Designing a nanobody against a DUF6385 domain

The site on this DUF6385 domain-containing protein from Bacillales poses a problem of mixed chemistry. It is built mostly of strands, on which aromatic and aliphatic side chains lie close to acidic ones. A binder must cover the nonpolar surface without burying a carboxylate that has no partner.

The target sequence is: MLGATITTGTLSSVTAISQKSFLEQETLGITTADALTPLSPVTTSILGLYSFFVYNSGTNPVNTQVEVSADGTHYFVDTISIDPLAAGSVDVLVPARFLKYTRLSYSSTTPGSPSTIDVIVNAQGT

The starting nanobody is: QVQLQESGGGLVQPGGSLRLSCAASGSIEDIFLIGWYRQAPGKQREQVATIYSSGSTRYADSVKGRFTISRDNAKNTVYLQMNSLKPEDTAVYYCNAIDIDSSYRKDSSWGQGTQVTVSS

Predicted structure:
């Protein structure tokens, strides 16, 4: 009698997935840099609706883009804002592709002219 | 579009306190963010404090530890508690609300501003 072997079900692949998956991840007060800089990726394989809200509370424009990856290492651009995000403005980026990992990347539009942004990821299981 | 009205500005001595109010014409519960900006003569308007619908807050470095943003959804009002005021805080303070609807359209609303003067 080995309760350990029978308790393999205790690993439970579900791992306490609460009811409807709802994700709100906030990264506030980012100082932008000239180099394209990624935020930490979000695991998006189990969520159905995703949006990246970006608020530019600083004084200079910021470029933003959404990138996706199957393996967490090799990222491909999914969505790019055509126009830079102006000071005092917000943008919402919604990825067109759904791979395991999704992240926002940002850069200062004008070299040497950083801004401050807030990034909020909202995602909801369908 | 929500209409915003600031109040609570005035003249105060250094080290004093003021509480600014931003009253909205409608519900603020679902407004994505509400914030305070300020503009001193000859300077760019700068962000002071922001409160998100989630309750998360962010402050400019120059006011951290002295200013507190809060909201009262029942009164449709956002507050800025300003403590330990300095002459450098002298400015017109503006309330700003940014809402995002279910189609991801954004609306930005500004109040008319309230003057805060910290006399030396």
């Amino acid at each position: 009698m080995l309760g350990a072997t029978i308790t393999t079900g205790t690993l439970s692949s579900v791992t306490a997935i609460s009811q409807k998956s709802f994700l709100e991840q906030e990264t506030l007060g980012i100082t932008t840099a000239d180099a394209l800089t990624p935020l930490s990726p979000v695991t998006t394989s189990i969520l159905g609706l995703y949006s990246f809200f970006v608020y530019n509370s600083g004084t200079n424009p910021v470029n933003t883009q959404v990138e996706v990856s199957a393996d967490g290492t090799h990222y491909f651009v999914d969505t790019i804002s055509i126009d830079p995000l102006a000071a005092g403005s917000v943008d919402v980026l919604v990825p067109a592709r759904f791979l395991k990992y999704t992240r926002l990347s940002y850069s200062s539009t004008t070299p040497g002219s950083p801004s401050t942004i807030d990034v909020i990821v909202n995602a909801q299981g369908t | 579009q929500v209409q915003l009205q600031e109040s609570g500005g005035g003249l105060v001595q250094p080290g004093g306190s003021l509480r600014l109010s931003c009253a909205a014409s409608g519900s603020i519960e679902d407004i994505f963010l509400i914030g305070w900006y300020r503009q001193a003569p000859g300077k760019q308007r700068e962000q002071v404090a922001t409160i998100y619908s989630s309750g998360s807050t962010r402050y400019a470095d120059s006011v951290k530890g002295r200013f507190t943003i809060s909201r009262d959804n029942a009164k449709n009002t956002v507050y800025l508690q300003m403590n330990s005021l300095k002459p450098e805080d002298t400015a017109v303070y503006y309330c700003n609300a940014i809402d995002i609807d279910s189609s991801y359209r954004k609306d930005s609303s500004w109040g008319q501003g309230t003057q805060v003067t910290v006399s030396s």

Residues are numbered sequentially along each chain, not by an antibody scheme. All structures and effects on binding described here are computed, not measured.

Round 1. The binder mutation Arg105Asn raises predicted affinity. Neither the arginine nor the asparagine at this CDR3 position makes a steady contact with the target, so direct contacts do not explain the gain. Removing a long, charged side chain may affect how the loop settles. The mutation is carried forward.

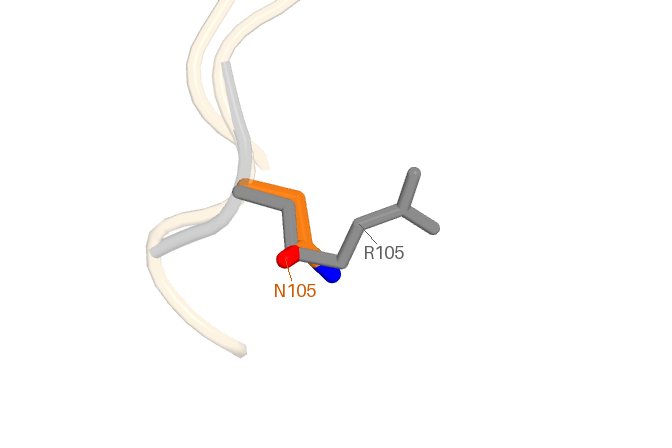
Arg105Asn, with no target residue near enough to draw; in the close-ups the old side chain is gray, the new one orange and target residues blue. Here and below, any dashes link polar atoms that lie close in one sampled model; some don't hold up in repeat predictions, and the text doesn't count them.

Round 2. What Thr50Gln does to this binder is to lower its predicted affinity sharply. The CDR2 threonine only grazes the target's Tyr55, yet with glutamine no reliable binding pose emerges. A longer polar side chain may be hard to accommodate, though so light a contact explains little. Thr50 stays.

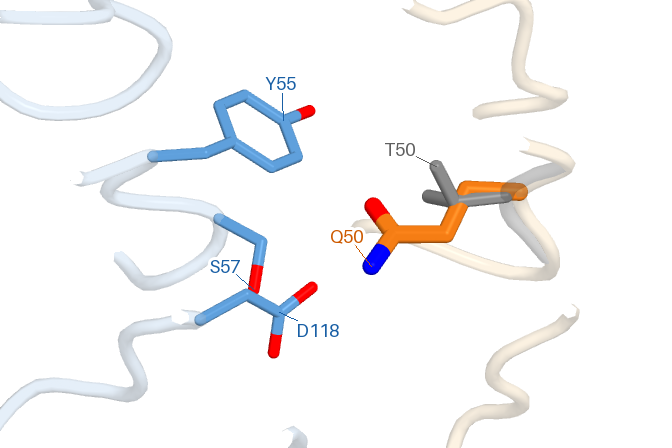
Thr50Gln, laid onto the earlier design's pose, with target residues Tyr55, Ser57 and Asp118.

Round 3. Consider Leu33Val, in CDR1. Relative to the best design so far, predicted affinity is much lower. Leucine rests against the target's Tyr55, whereas the valine variant cannot be placed with confidence. Valine is also hydrophobic, but it is shorter and branches nearer the backbone, so reach and shape probably matter here. Leucine is retained.

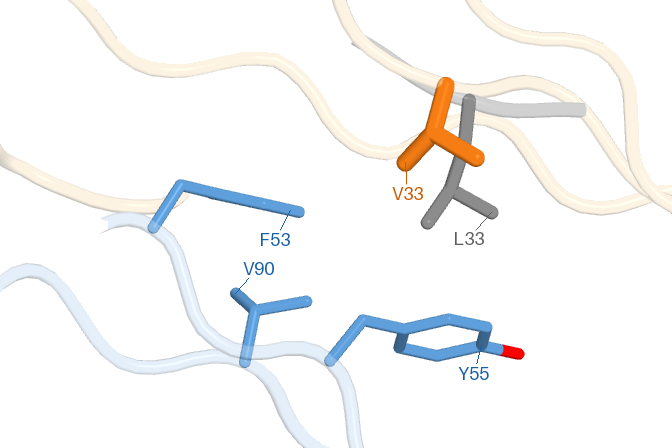
Leu33Val with target residues Phe53, Tyr55 and Val90.

Round 4. For Ile100Met, in CDR3, the computed effect on binding is strongly unfavorable. Methionine lies against the target's Phe53 and Val92 as isoleucine does, and the binder's Tyr52 even gains contact with Phe53. However, the binder's Tyr104 loses its packing on Val92, and its Lys106 loses both packing on Val90 and a salt bridge to Asp91. The rigid, branched isoleucine may help hold the rest of the loop against the target, and it is kept.

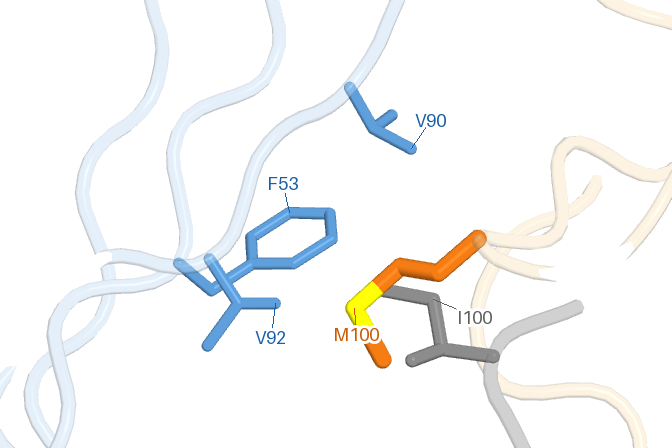
Ile100Met with target residues Phe53, Val90 and Val92.

Round 5. With Tyr52Leu, Thr57Asn and Arg58Lys together in CDR2, predicted affinity falls steeply, and no dependable pose is found. The binder's Tyr52 normally hydrogen-bonds to the target's Asp118 and packs against it and Ile120. Arg58 forms a salt bridge with the same aspartate, hydrogen-bonds to the target's Ser57 and lies across Leu28 and Gly29, while the binder's Thr57 merely brushes Leu28. Leucine has no hydroxyl and lysine lacks the flat guanidinium group, so Asp118 may be poorly satisfied. The individual effects cannot be separated, and none of the mutations is adopted.

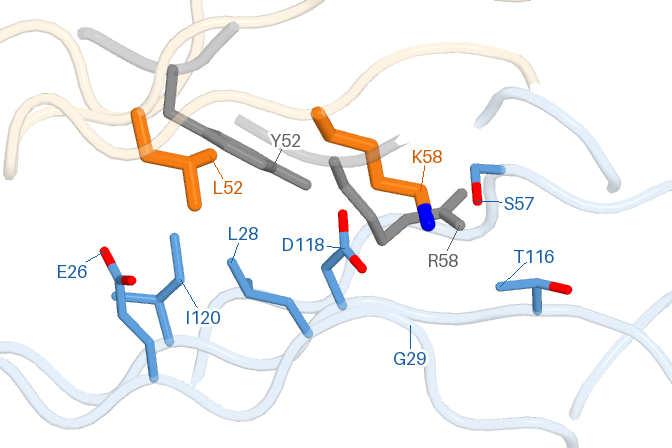
Tyr52Leu and Arg58Lys with target residues including Leu28, Ser57, Asp118 and Ile120.

Round 6. The combination Thr57Ser, Ile98Glu and Tyr104His is predicted to weaken binding greatly, and it yields no credible pose. In the best design so far, Ile98 packs against the target's Tyr55 and Val90, while Tyr104 covers Phe53, Val92 and Val94 and hydrogen-bonds to Ser51. Glutamate would bring a charge onto nonpolar surface, and histidine offers a smaller, more polar ring. Either could be costly, as could the change at the lightly touching Thr57. The set is discarded.

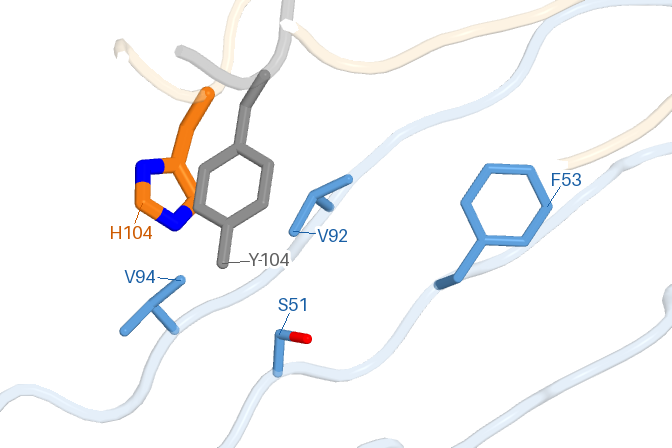
Tyr104His with target residues Ser51, Phe53, Val92 and Val94.

Round 7. Consider Ser53Arg, Arg58Asn and Tyr104Gly. Predicted affinity is far below that of the best design so far, with no trustworthy pose. The binder's Ser53 has no steady contact to lose, but asparagine at 58 cannot form the salt bridge to the target's Asp118, and glycine at 104 removes the ring from Val92 and Val94. The new arginine evidently does not compensate, and the variant is dropped.

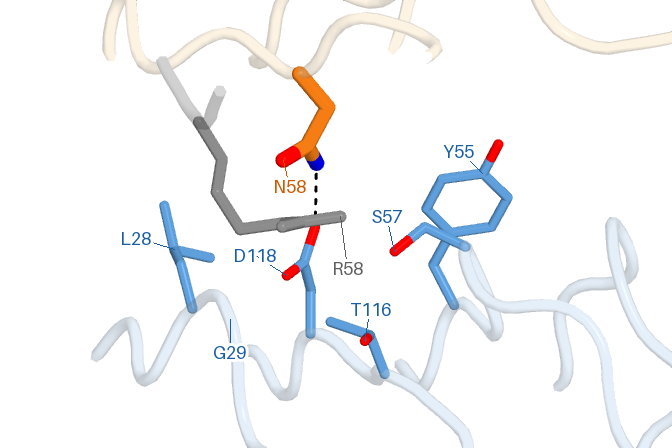
Arg58Asn with target residues including Leu28, Ser57 and Asp118.

Round 8. Leu33Met, Tyr52His and Ile98Arg are evaluated together, and the prediction is very unfavorable. The original Leu33 and Ile98 both press on the target's Tyr55, and Tyr52 spans Asp118 and Ile120. The variant has no convincing pose. Charge at 98 may again suit the nonpolar patch badly, and histidine may fall short of Asp118, but no single cause is isolated. All three original residues remain.

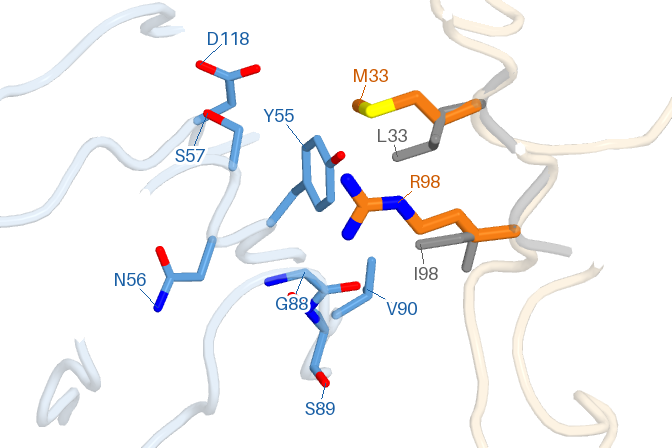
Ile98Arg and Leu33Met, laid onto the earlier design's pose, with target residues including Tyr55 and Val90.

Round 9. Under Arg58Gly, predicted affinity drops heavily, and the model no longer settles on a pose. Glycine gives up the side chain that pairs with the target's Asp118 and covers Leu28 and Gly29, and it may also loosen the backbone. Because this mutation stands alone, it ties the loss to position 58. Arginine stays.

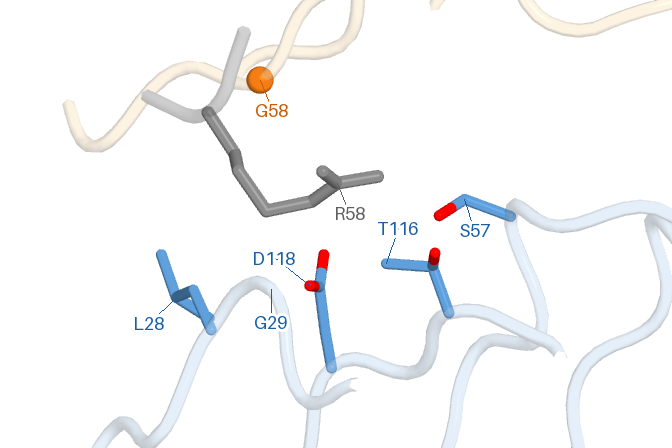
Arg58Gly with target residues including Leu28, Gly29, Ser57 and Asp118.

Round 10. The effect of Ile98Val on this binder is a large decrease in predicted affinity. Isoleucine bridges the target's Tyr55 and Val90, and with one methylene fewer no pose is well supported. Since valine preserves both branching and hydrophobicity, the position seems to need enough nonpolar bulk to fill the space. Ile98 is kept.

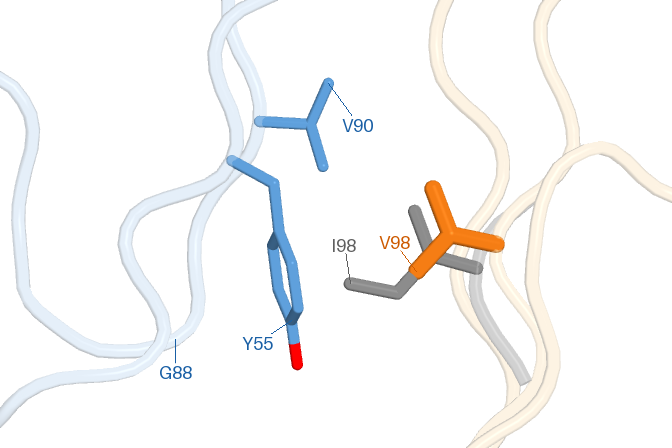
Ile98Val with target residues Tyr55, Gly88 and Val90.

Round 11. Consider Leu33Trp, Tyr52Lys and Ser56Lys. The modelled affinity is greatly reduced, and the complex cannot be reliably posed. The binder's Ser56 and Tyr52 hydrogen-bond to the target's Glu26 and Asp118, respectively, so lysines might seem natural replacements. Yet lysine lacks the ring that rests on Ile120, and tryptophan may crowd Tyr55 where leucine fits. Added positive charge does not rescue this combination, which is set aside.

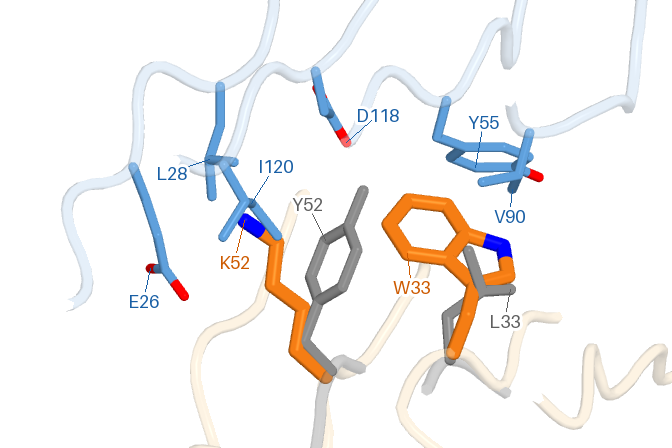
Tyr52Lys and Leu33Trp, laid onto the earlier design's pose, with target residues including Tyr55, Asp118 and Ile120.

Round 12. For Leu33Val, Tyr52Val and Ser54Ile, the computed verdict on binding is strongly unfavorable, without a dependable pose. Valine at 52 cannot hydrogen-bond to the target's Asp118, and isoleucine at 54 forfeits the serine's bond to Glu26. Leu33Val already causes a large loss alone, however, so this round says little about its companions. The set is not kept.

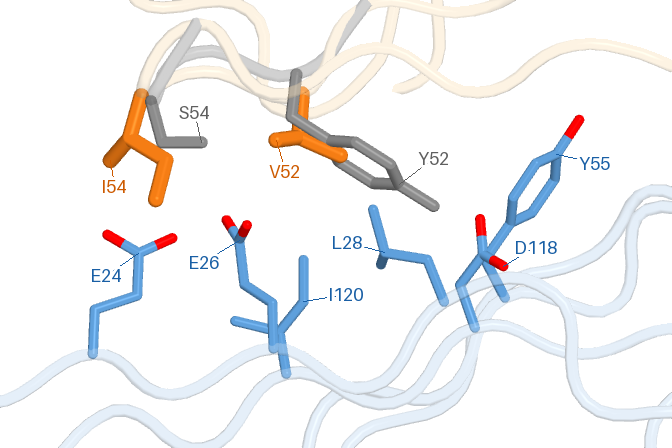
Tyr52Val and Ser54Ile, laid onto the earlier design's pose, with target residues including Glu26, Asp118 and Ile120.

Round 13. With Thr50Ser, predicted affinity is sharply down, and no secure pose results. Serine keeps the hydroxyl and loses only a methyl group from a residue that scarcely meets the target's Tyr55. As both a larger and a smaller substitute fare badly, the branched threonine may support the binder's local structure, something its contacts cannot establish. It remains in place.

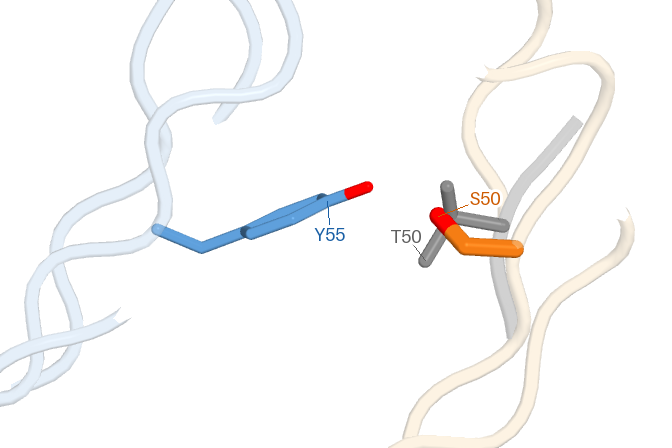
Thr50Ser with target residue Tyr55.

Round 14. Together, Ser54Ile, Thr57Ile and Ser108Thr increase the binder's predicted affinity. Position 54 trades a hydrogen bond to the target's Glu26 for packing against Leu23 and Ile120, while the binder's Phe32 loses contact with Ile120. The new Ile57 only skims the target's Leu28, as threonine does, and position 108 makes no steady contact in either form. Nonpolar burial at 54 is the most visible explanation, although it is not isolated. All three mutations are carried forward.

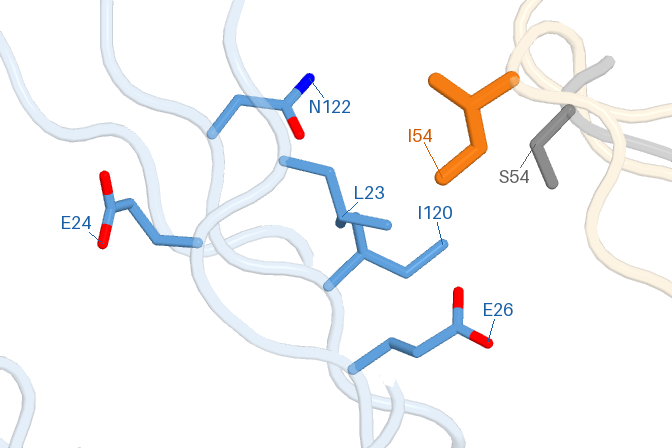
Ser54Ile with target residues including Leu23, Glu26 and Ile120.

Round 15. Consider Arg58Ile. Against the new best design so far, predicted affinity is much lower, and the pose is unresolved. Isoleucine could in principle cover the target's Leu28, but it offers no side-chain partner for Asp118 or Ser57. Taken with the glycine result, this suggests that arginine's polar contacts matter as well as its bulk. Arg58 is retained.

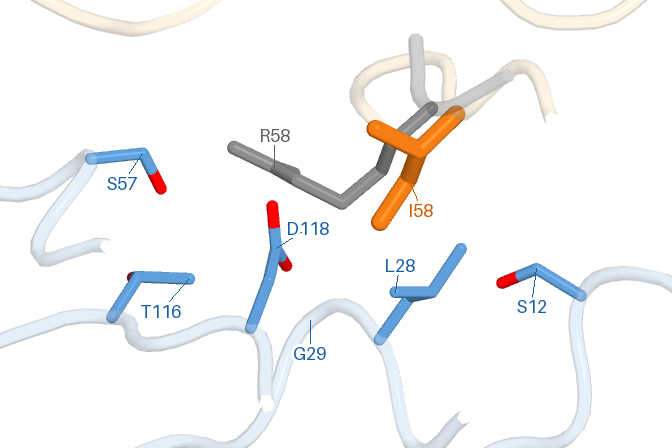
Arg58Ile with target residues including Leu28, Ser57 and Asp118.

Round 16. For Ser56Gly, Ile57Thr and Arg58Asn, the expected effect on binding is highly unfavorable, with no reliable pose. The changes remove the hydroxyl that bonds to the target's Glu26, reverse the mutation that grazes Leu28, and take away the salt bridge to Asp118. Losing arginine could suffice, so the importance of Ser56 remains open. None is adopted.

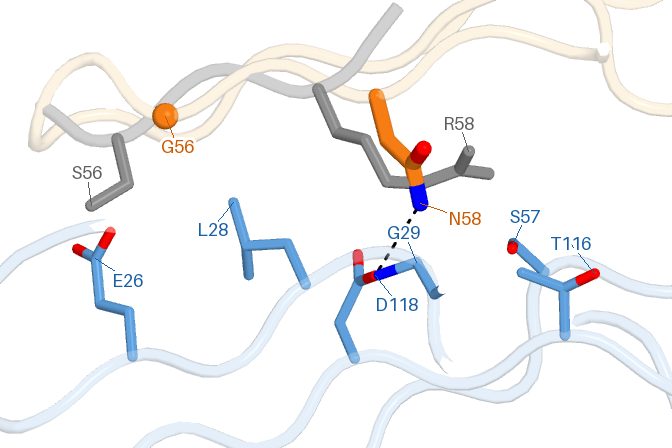
Arg58Asn and Ser56Gly with target residues including Glu26, Ser57 and Asp118.

Round 17. With Ile54Ser, Asp99Ser and Lys106Glu, predicted affinity goes down. Serine at 54 regains the bond to the target's Glu26 but gives up Leu23 and Ile120. Lys106 packs on the target's Val90, hydrogen-bonds to its backbone and pairs with Asp91, whereas glutamate hardly reaches Val90 and may be repelled by the aspartate. The binder's Phe32 also loses Val90, and position 99 has no steady contact before or after. Changes at both 54 and 106 could contribute, and the variant is not kept.

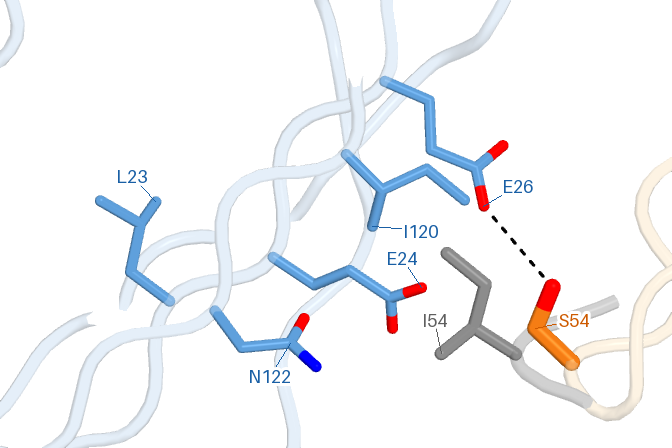
Ile54Ser with target residues including Leu23, Glu26 and Ile120.

The best design overall comes from round 14 and carries Ser54Ile, Thr57Ile, Arg105Asn and Ser108Thr. It is predicted to bind far better than the starting nanobody, although confidence in its modelled interface is only moderate.

Its sequence is: QVQLQESGGGLVQPGGSLRLSCAASGSIEDIFLIGWYRQAPGKQREQVATIYSIGSIRYADSVKGRFTISRDNAKNTVYLQMNSLKPEDTAVYYCNAIDIDSSYNKDTSWGQGTQVTVSS

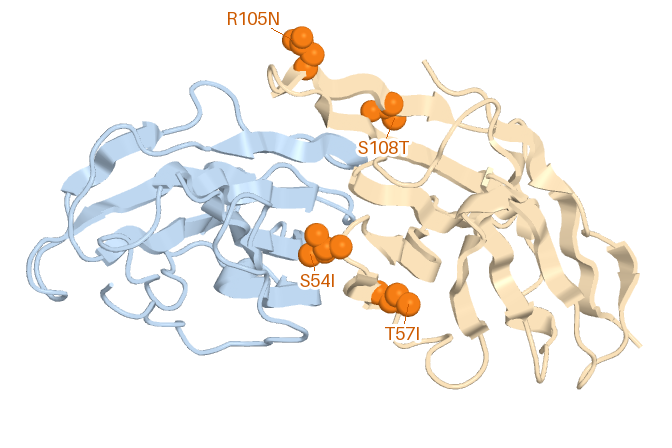
The final complex, with the target pale blue, the binder pale orange and side chains that differ from the start as orange spheres.

The predictions favor closely fitted nonpolar side chains over the target's Phe53, Tyr55, Val90 and Val92. Single mutations support the binder's Leu33, Ile98 and Ile100, with Phe32 and Tyr104 extending that cover. They also favor Arg58 opposite the target's Asp118, and threonine at binder position 50 despite its slight contact. Evidence from combined mutations is weaker, but points to the binder's Tyr52 beside Asp118, Ile54 against Leu23 and Ile120, and Lys106 near Asp91. The binder's Ser56 bonds to Glu26 but is never tested alone, and its framework residues Tyr37, Gln44 and Gln47 meet the target without being varied.

The models argue against shortening Leu33 or Ile98, exchanging Ile100 for a flexible chain, replacing Thr50 or Arg58 and, less certainly, placing charge at 98 or an acid at 106. Even conservative substitutions in this core carry large predicted costs, and the predicted gains come from mutations around its edge.